# A nanobody against a DUF3168 protein

The surface in question belongs to a DUF3168 domain-containing protein from Hafniaceae. The nanobody covers a patch of strands and neighbouring loops, where aliphatic side chains mix with polar and charged ones.

Target: MIEQAIKTELEALTGLPVYPLLLPADVVEGITYQCVSDPPLETGLVRTSVVRARFQIRIIILNDYTRLKTLDRQIWGKWQTIRHGFIADFPVQYVERGNLRETPTPQTSNQQLYDLLREYFITYVEVSP

Starting nanobody: QLQLVESGGGLVQAGGSLRLSCTASGFGNVVGWFRQGPGKEREFVASIIVELDGAYYADSVKGRFTISRDNAKNTLYLQMNSLKSEDTAVYYCATSDRDPYYYQFPNFYDYWGKGTRVTVSS

Predicted structure:
């Protein structure tokens, strides 16, 4: 599944734990992913199983805004090179980078939690089991 | 003004059980329990995220505590079993309408109760 491939890839690239939707309560720094849409790609006269999926990737880092931005750039640095390639072991046609939102979050004590949401459009062949 | 009122605290022996209640005029998308022990910062215990229909727990309380709610009564519960001396704290009920991504952090919550004291004797 593309989701497991995203998890594996992002863990390898960043060294951070990666979870769907929300971080567990005991995880302070990490990455979440969420597929927010996966419409079929229109290809004219022939039906295809190609989808253009919109993923939200959220990076959450404590006290290190530079590391947050570096991680965002590293993910795109690898994914922008994909042309009929792979995310981990999953075949991907290409990746497009979407919107960015950065939010500093409230934190107790002297610590600052930084939150970066990046959208990606990942085009791939959806394979029936 | 949104008000949250905790109840059910008290003195209990280690290994015992208590059930905390929190009543409110309304709860937001995220509702939860926090606790503050002597000389410690307020820490996450458990929460319900309504839009995900899910309950979430700190590792220190998993398997021993259960969070639940009764929408008809606008009441949040925390069932605490197998209590330990380190569970001694003031327990706070809290709620937020914001996106749930920071549910484990106290500063995420906009409304707080006054707390109810739980003392676990060893």
């Amino acid at each position: 599944m593309i989701e497991q491939a995203i998890k594996t890839e992002l863990e390898a690239l960043t060294g951070l734990p990666v979870y769907p939707l929300l971080l567990p309560a005991d995880v302070v720094e990490g990455i979440t992913y969420q597929c927010v849409s996966d419409p079929p790609l229109e290809t004219g006269l022939v039906r295809t199983s190609v989808v253009r999926a919109r993923f939200q990737i959220r990076i959450i880092i404590l006290n290190d805004y530079t590391r947050l931005k570096t991680l965002d750039r590293q993910i795109w640095g690898k994914w922008q090179t994909i042309r009929h390639g792979f995310i981990a072991d999953f075949p991907v046609q290409y990746v497009e980078r979407g919107n960015l939102r950065e939010t500093p979050t409230p934190q107790t004590s002297n610590q600052q939690l930084y939150d970066l949401l990046r959208e990606y459009f990942i085009t791939y062949v959806e394979v029936s089991p | 003004q949104l008000q949250l009122v905790e109840s059910g605290g008290g003195l209990v022996q280690a290994g015992g059980s208590l059930r905390l209640s929190c009543t409110a005029s309304g709860f937001g998308n995220v509702v939860g329990w926090f606790r503050q022990g002597p000389g410690k910062e307020r820490e996450f215990v458990a929460s319900i995220i309504v839009e995900l229909d899910g309950a979430y727990y700190a590792d220190s309380v998993k398997g021993r505590f259960t969070i639940s709610r009764d929408n008809a009564k606008n009441t949040l519960y925390l069932q605490m079993n197998s209590l330990k001396s380190e569970d001694t704290a003031v327990y706070y009920c809290a709620t937020s309408d914001r996106d749930p991504y920071y549910y484990q952090f106290p500063n995420f919550y906009d409304y707080w109760g006054k707390g109810t004291r739980v003392t676990v004797s060893s």

The target's strands contribute Thr32, Arg58, Ile60, Thr103, Leu113 and Asp115. One loop supplies Leu21 through Val28, and another Thr105, Pro106 and Thr108. Numbering is sequential along each chain and follows no antibody scheme. All structures and binding outcomes here are predicted, not measured.

Every mutation is in the binder. Each mutant is made from, and compared with, the best design so far, called the incumbent.

1. The first mutant is p.Leu52Phe/p.Asp99Gln/p.Phe105Ile/p.Asn107Gln. The starting nanobody cannot be placed reliably on the target, so the old residues have no assignable partners. The mutant is predicted to perform on par with the incumbent, which stays. Its placement is also uncertain.

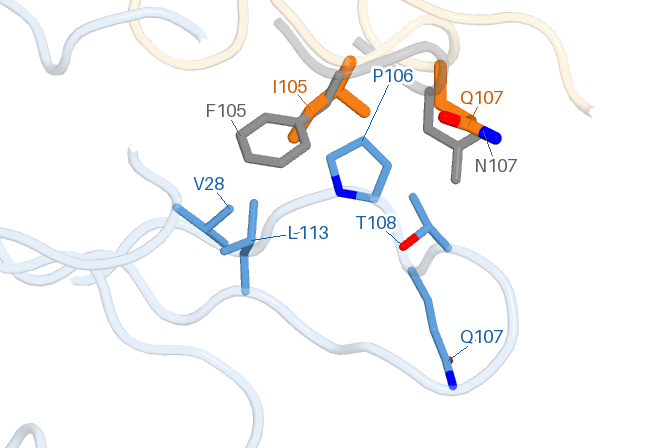
Mutations p.Asn107Gln/p.Phe105Ile (old side chains gray, new orange) with target Val28, Pro106, Thr108 and Leu113 (blue). These views use one predicted model apiece and draw its polar contacts as dashes; some don't hold up in repeat predictions, and the text doesn't count them.

2. Mutation p.Tyr56Asn trades a ring with unknown contacts for a small amide. Introduce it, and predicted binding declines. Neither design has a dependable pose to explain why.

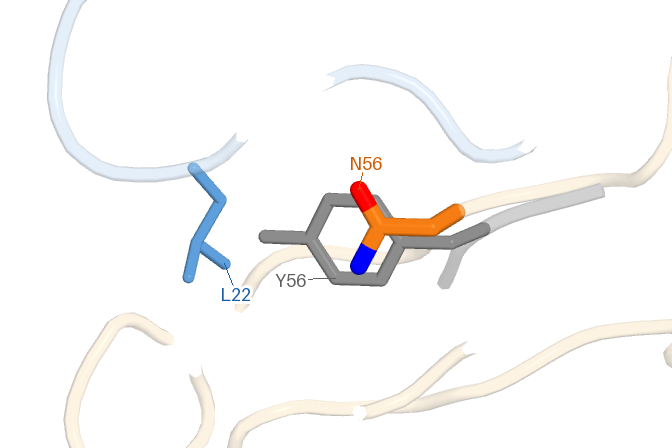
Mutation p.Tyr56Asn with target Leu22.

3. Mutant p.Tyr56Leu/p.Arg98Lys/p.Asp99Asn/p.Tyr101Phe again replaces residues without known partners. Against the incumbent it loses on predicted affinity. It remains unplaced, and no single mutation can be blamed.

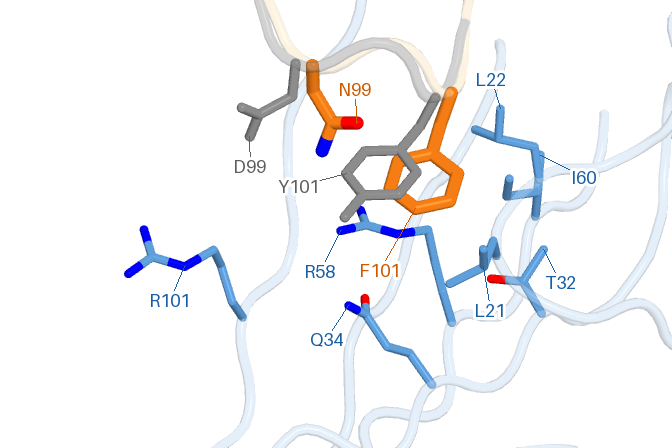
Mutations p.Tyr101Phe/p.Asp99Asn with target Leu22, Arg58, Ile60 and Arg101.

4. Mutant p.Tyr102Arg/p.Pro106Asn removes an aromatic ring and a proline, their contacts undefined, from CDR3, the third binding loop. It is predicted to perform worse than the incumbent. No reliable complex emerges to suggest a cause.

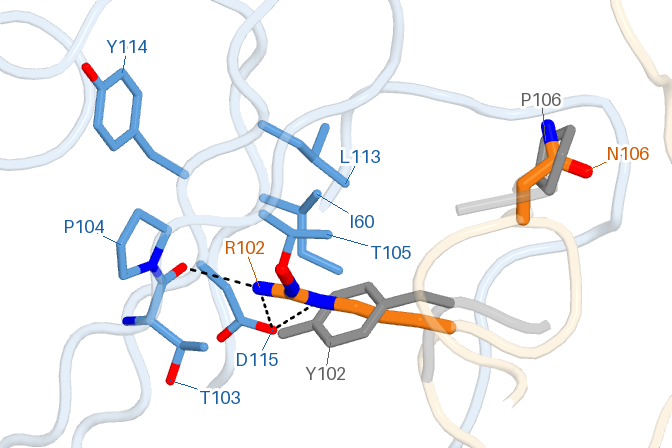
Mutations p.Tyr102Arg/p.Pro106Asn with target Ile60, Thr105, Leu113 and Asp115.

5. Mutant p.Asp97Asn/p.Tyr101Ile/p.Gln104His/p.Phe105Tyr alters the same unplaced loop. The result is an improvement in predicted binding, and it becomes the incumbent. A definite pose appears, with binder Ile101 against target Leu22, Arg58 and Ile60. Binder His104 meets target Ala25 and binder Tyr105 meets target Leu113, while Asn97 has no consistent partner. A compact, branched side chain plausibly suits the aliphatic patch beside the arginine, but the credit belongs to the four mutations jointly.

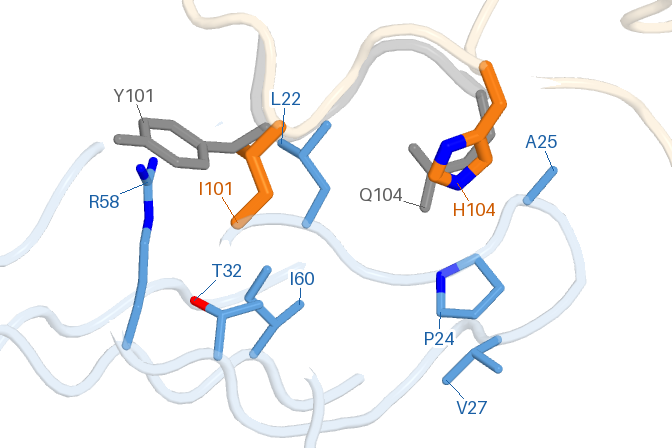
Mutations p.Tyr101Ile/p.Gln104His with target Leu22, Ala25, Arg58 and Ile60.

6. Mutation p.Tyr103Ile replaces a tyrosine that rests on target Leu22 and hydrogen-bonds to the backbone of target Leu23 and Ala25. The mutant loses heavily on predicted affinity. The defined pose disappears, probably because isoleucine has neither the reach nor a polar group to engage that backbone.

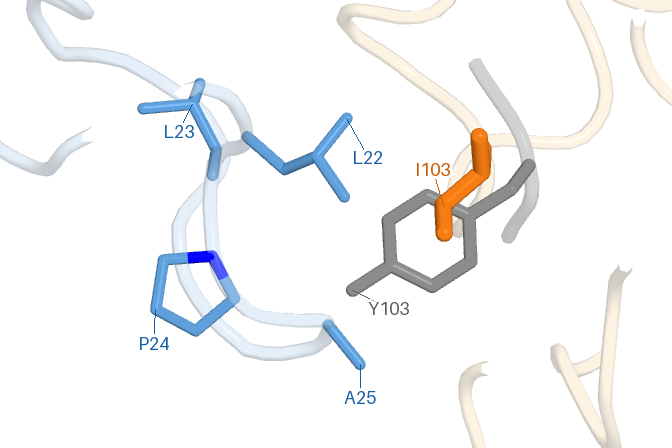
Mutation p.Tyr103Ile with target Leu22 through Ala25.

7. Mutant p.Tyr56Leu/p.Arg98Ile/p.Tyr102Leu/p.Tyr105Leu makes four side chains aliphatic. Binder Tyr56 touches target Leu22, Tyr105 touches target Leu113, and Arg98 has no stable contact. Binder Tyr102 lies against target Thr105 and Asp115, hydrogen-bonding to the latter. The mutant is predicted to perform far worse than the incumbent and cannot be placed reliably. Losing the rings and the bond to aspartate may matter, though the effects cannot be separated.

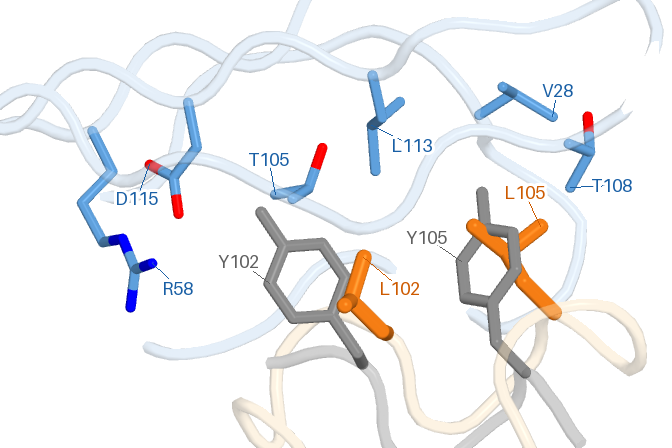
Mutations p.Tyr102Leu/p.Tyr105Leu with target Arg58, Thr105, Leu113 and Asp115.

8. Mutant p.Asn29Ser/p.Tyr103Arg/p.His104Arg/p.Tyr105Phe changes binder Asn29, which lacks a regular partner, and three residues that engage the target's Leu22–Ala25 stretch and Leu113. What follows is a steep decline in predicted binding, with no trustworthy pose. Removing binder Tyr103 could suffice, as mutant 6 suggests, but adjacent arginines may also fit this largely nonpolar stretch poorly.

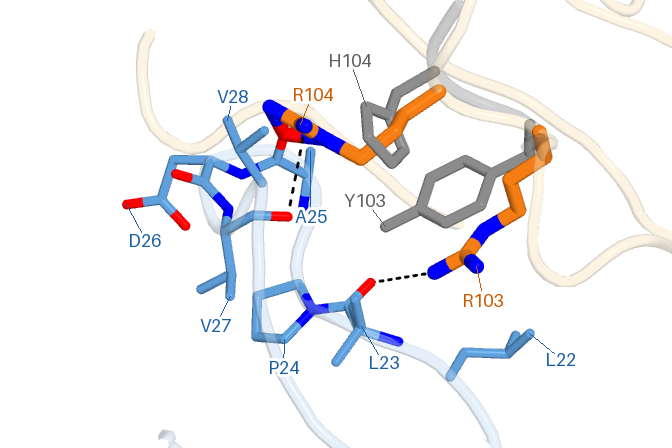
Mutations p.Tyr103Arg/p.His104Arg with target Leu22 through Val28.

9. Mutation p.His104Gln restores the original residue where histidine leans on target Ala25. The mutant wins on predicted affinity and becomes the incumbent. Glutamine keeps that contact and hydrogen-bonds to the backbone of target Asp26 and Val27, while binder Asp59 gains a backbone hydrogen bond to target Asp26. In this background, the flexible amide seems to reach the loop's peptide groups more readily.

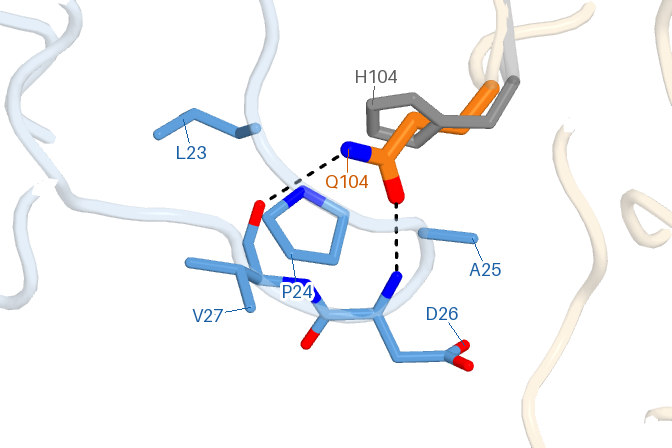
Mutation p.His104Gln with target Ala25, Asp26 and Val27.

10. Mutation p.Tyr105Phe removes the hydroxyl from a ring touching target Gln107 and Leu113. The mutant is predicted to perform worse than the incumbent. Phenylalanine contacts target Val28 and Leu113, and a salt bridge between binder Asp99 and target Arg101 disappears. The hydroxyl may help seat the ring, although it makes no evident hydrogen bond to the target in the incumbent.

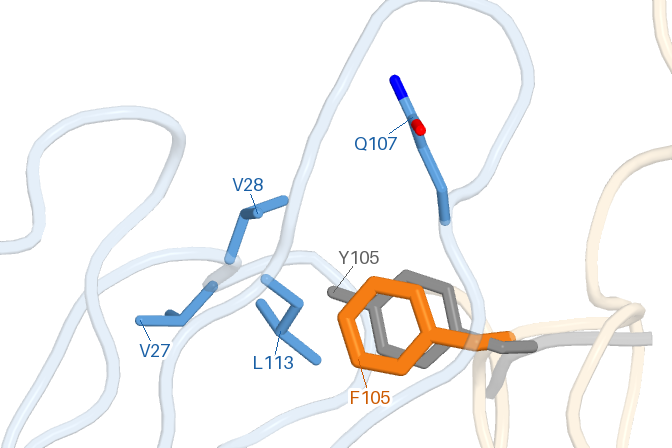
Mutation p.Tyr105Phe with target Val28, Gln107 and Leu113.

11. Mutation p.Pro100Ser replaces a proline that only grazes target Leu22. Introduce it, and predicted binding falls sharply, leaving the pose uncertain. So slight a contact hardly explains the loss. More likely, proline's restricted backbone shapes the loop that presents binder residues 101 to 103.

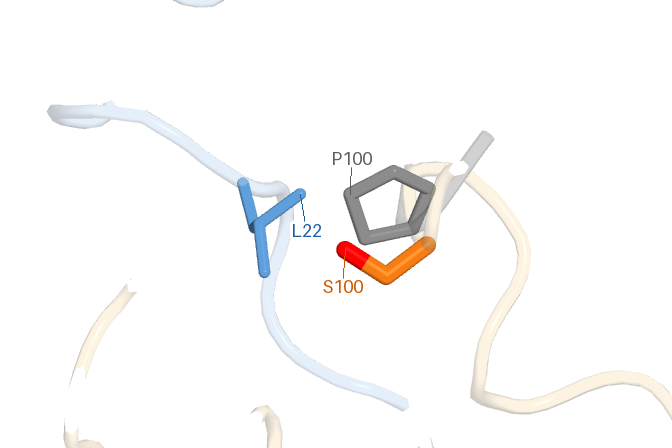
Mutation p.Pro100Ser with target Leu22.

12. Mutant p.Ile101Tyr/p.Gln104Asn/p.Tyr105Phe/p.Asn107Gln spans the interface. In order, the old residues contact the target's Leu22/Arg58/Ile60 patch, its Ala25–Val27 stretch, its Gln107 and Leu113, and, faintly, its Pro106 and Gln107. The mutant loses by a wide margin on predicted affinity and has no settled pose. Tyrosine may be too bulky at 101 and asparagine too short at 104, adding to the cost already seen for p.Tyr105Phe.

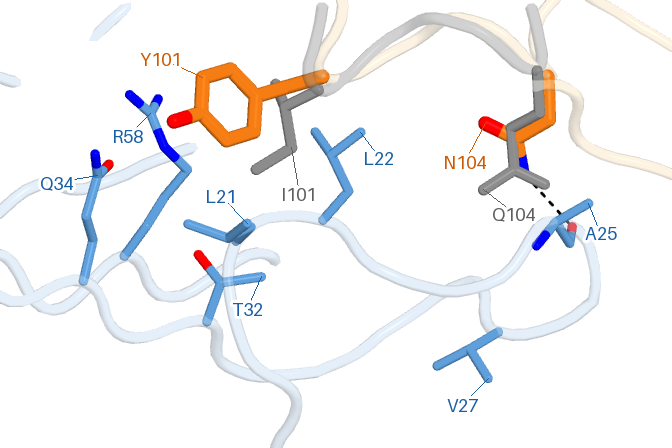
Mutations p.Ile101Tyr/p.Gln104Asn with target Leu22, Ala25, Val27 and Arg58.

13. Mutant p.Ala55Thr/p.Asn107Gln changes an alanine with no persistent contact and an asparagine that brushes target Pro106 and Gln107. It is predicted to outperform the incumbent and replaces it. Binder Thr55 remains without a steady partner, and the new glutamine skims target Pro106 and Thr108. These contacts do not explain the gain. The bridge from binder Asp99 to target Arg101 is lost here too, so it appears dispensable.

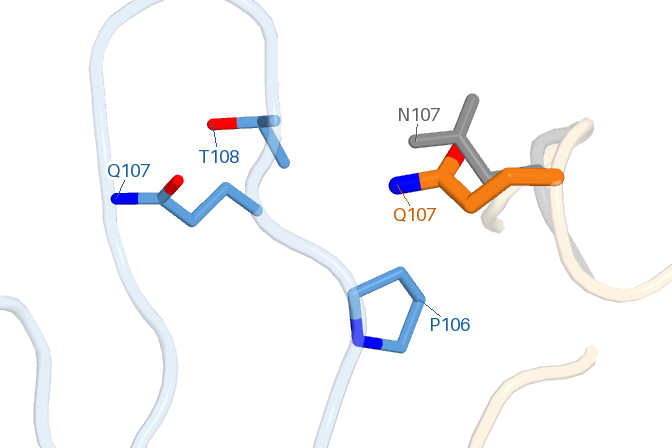
Mutation p.Asn107Gln with target Pro106, Gln107 and Thr108.

14. Mutant p.Ile49Trp/p.Gln107Tyr enlarges two residues in light contact, the first with target Leu22 and the second with target Pro106 and Thr108. The result is a large decline in predicted binding. The new rings settle on target Leu22 and Thr108 respectively, binder Arg98 reaches target Pro106, and binder Tyr105 engages target Val28. However, binder Leu52, Ile101 and Tyr102 release target Leu22, Ile60 and Thr105 respectively. The added bulk may shift the nanobody into a poorer overall fit.

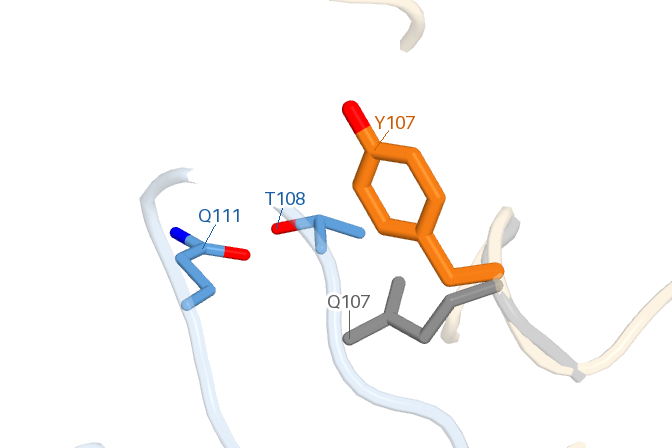
Mutation p.Gln107Tyr with target Thr108 and Gln111, the old binder superposed on the new pose.

15. Mutation p.Gln104His revisits the glutamine that touches target Ala25 and bonds to the backbone of target Asp26 and Val27. The mutant wins on predicted affinity and becomes the incumbent. Histidine retains the Ala25 and Val27 interactions. Binder Tyr105 gains a hydrogen bond to the backbone of target Val28, and binder Phe108 meets target Leu113. Binder Leu52 and Tyr103 leave target Leu22, and binder Tyr102 leaves target Thr105. Since mutant 9 favours the opposite exchange, the preference apparently depends on the intervening p.Ala55Thr/p.Asn107Gln.

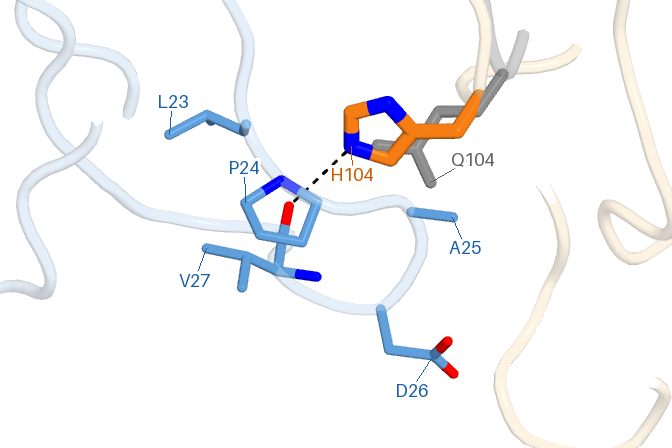
Mutation p.Gln104His with target Ala25, Asp26 and Val27.

16. Mutation p.Val30Ile adds one carbon to a residue with no lasting target contact. The mutant is predicted to perform far worse than the incumbent. Isoleucine finds no partner either. The packing lost in mutant 15 returns, but binder Tyr102 leaves target Leu113, binder Tyr103 stops resting on target Ala25, and binder His104 loses its bond to target Val27. The effect is presumably indirect, perhaps through packing within the nanobody.

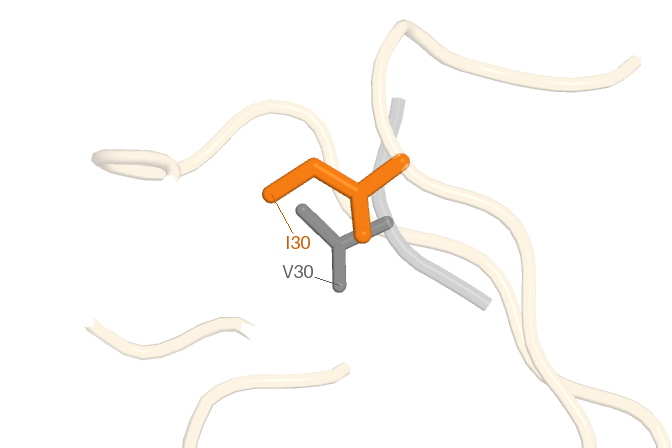
Mutation p.Val30Ile, with no target residue near enough to draw.

The best design is mutant 15, which differs from the start by p.Ala55Thr/p.Asp97Asn/p.Tyr101Ile/p.Gln104His/p.Phe105Tyr/p.Asn107Gln. It is predicted to bind far better than the start, through a confidently modelled interface.

Final nanobody: QLQLVESGGGLVQAGGSLRLSCTASGFGNVVGWFRQGPGKEREFVASIIVELDGTYYADSVKGRFTISRDNAKNTLYLQMNSLKSEDTAVYYCATSNRDPIYYHYPQFYDYWGKGTRVTVSS

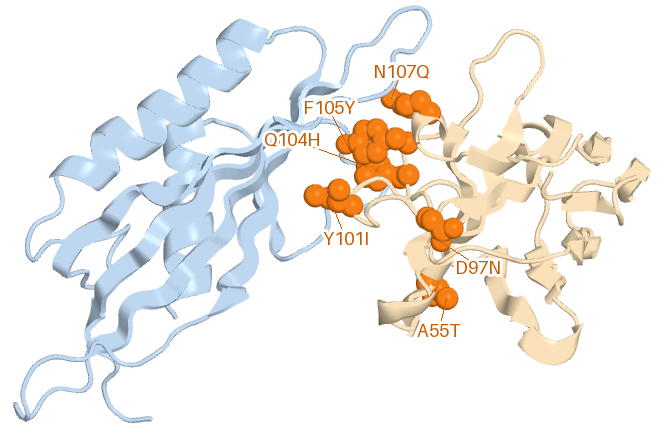
The final complex, with the target pale blue, the binder pale orange and side chains that differ from the start as orange spheres.

Against this target, the predictions favour a CDR3 that combines nonpolar packing with hydrogen bonds to exposed backbone. Over the strands, branched binder Ile101 fits against target Arg58, Ile60 and the nearby Leu22. Binder Tyr102 hydrogen-bonds to target Arg58 and Asp115, and acidic binder Asp99 pairs with the same arginine. Binder Tyr103, His104 and Tyr105 bond to the backbone of the target's Leu23–Val28 stretch, which suits tyrosine at 103 and 105, and histidine or glutamine at 104 according to context.

Around this core, binder Gln107 and Phe108 cover target Pro106 and its neighbours, while binder Phe44, Tyr56 and Asp59 meet target Ala25, Leu22 and Asp26 respectively. The predictions disfavour replacing the contacting tyrosines or binder Pro100, placing large rings at binder positions 49 and 107 together, and enlarging binder Val30 even to isoleucine.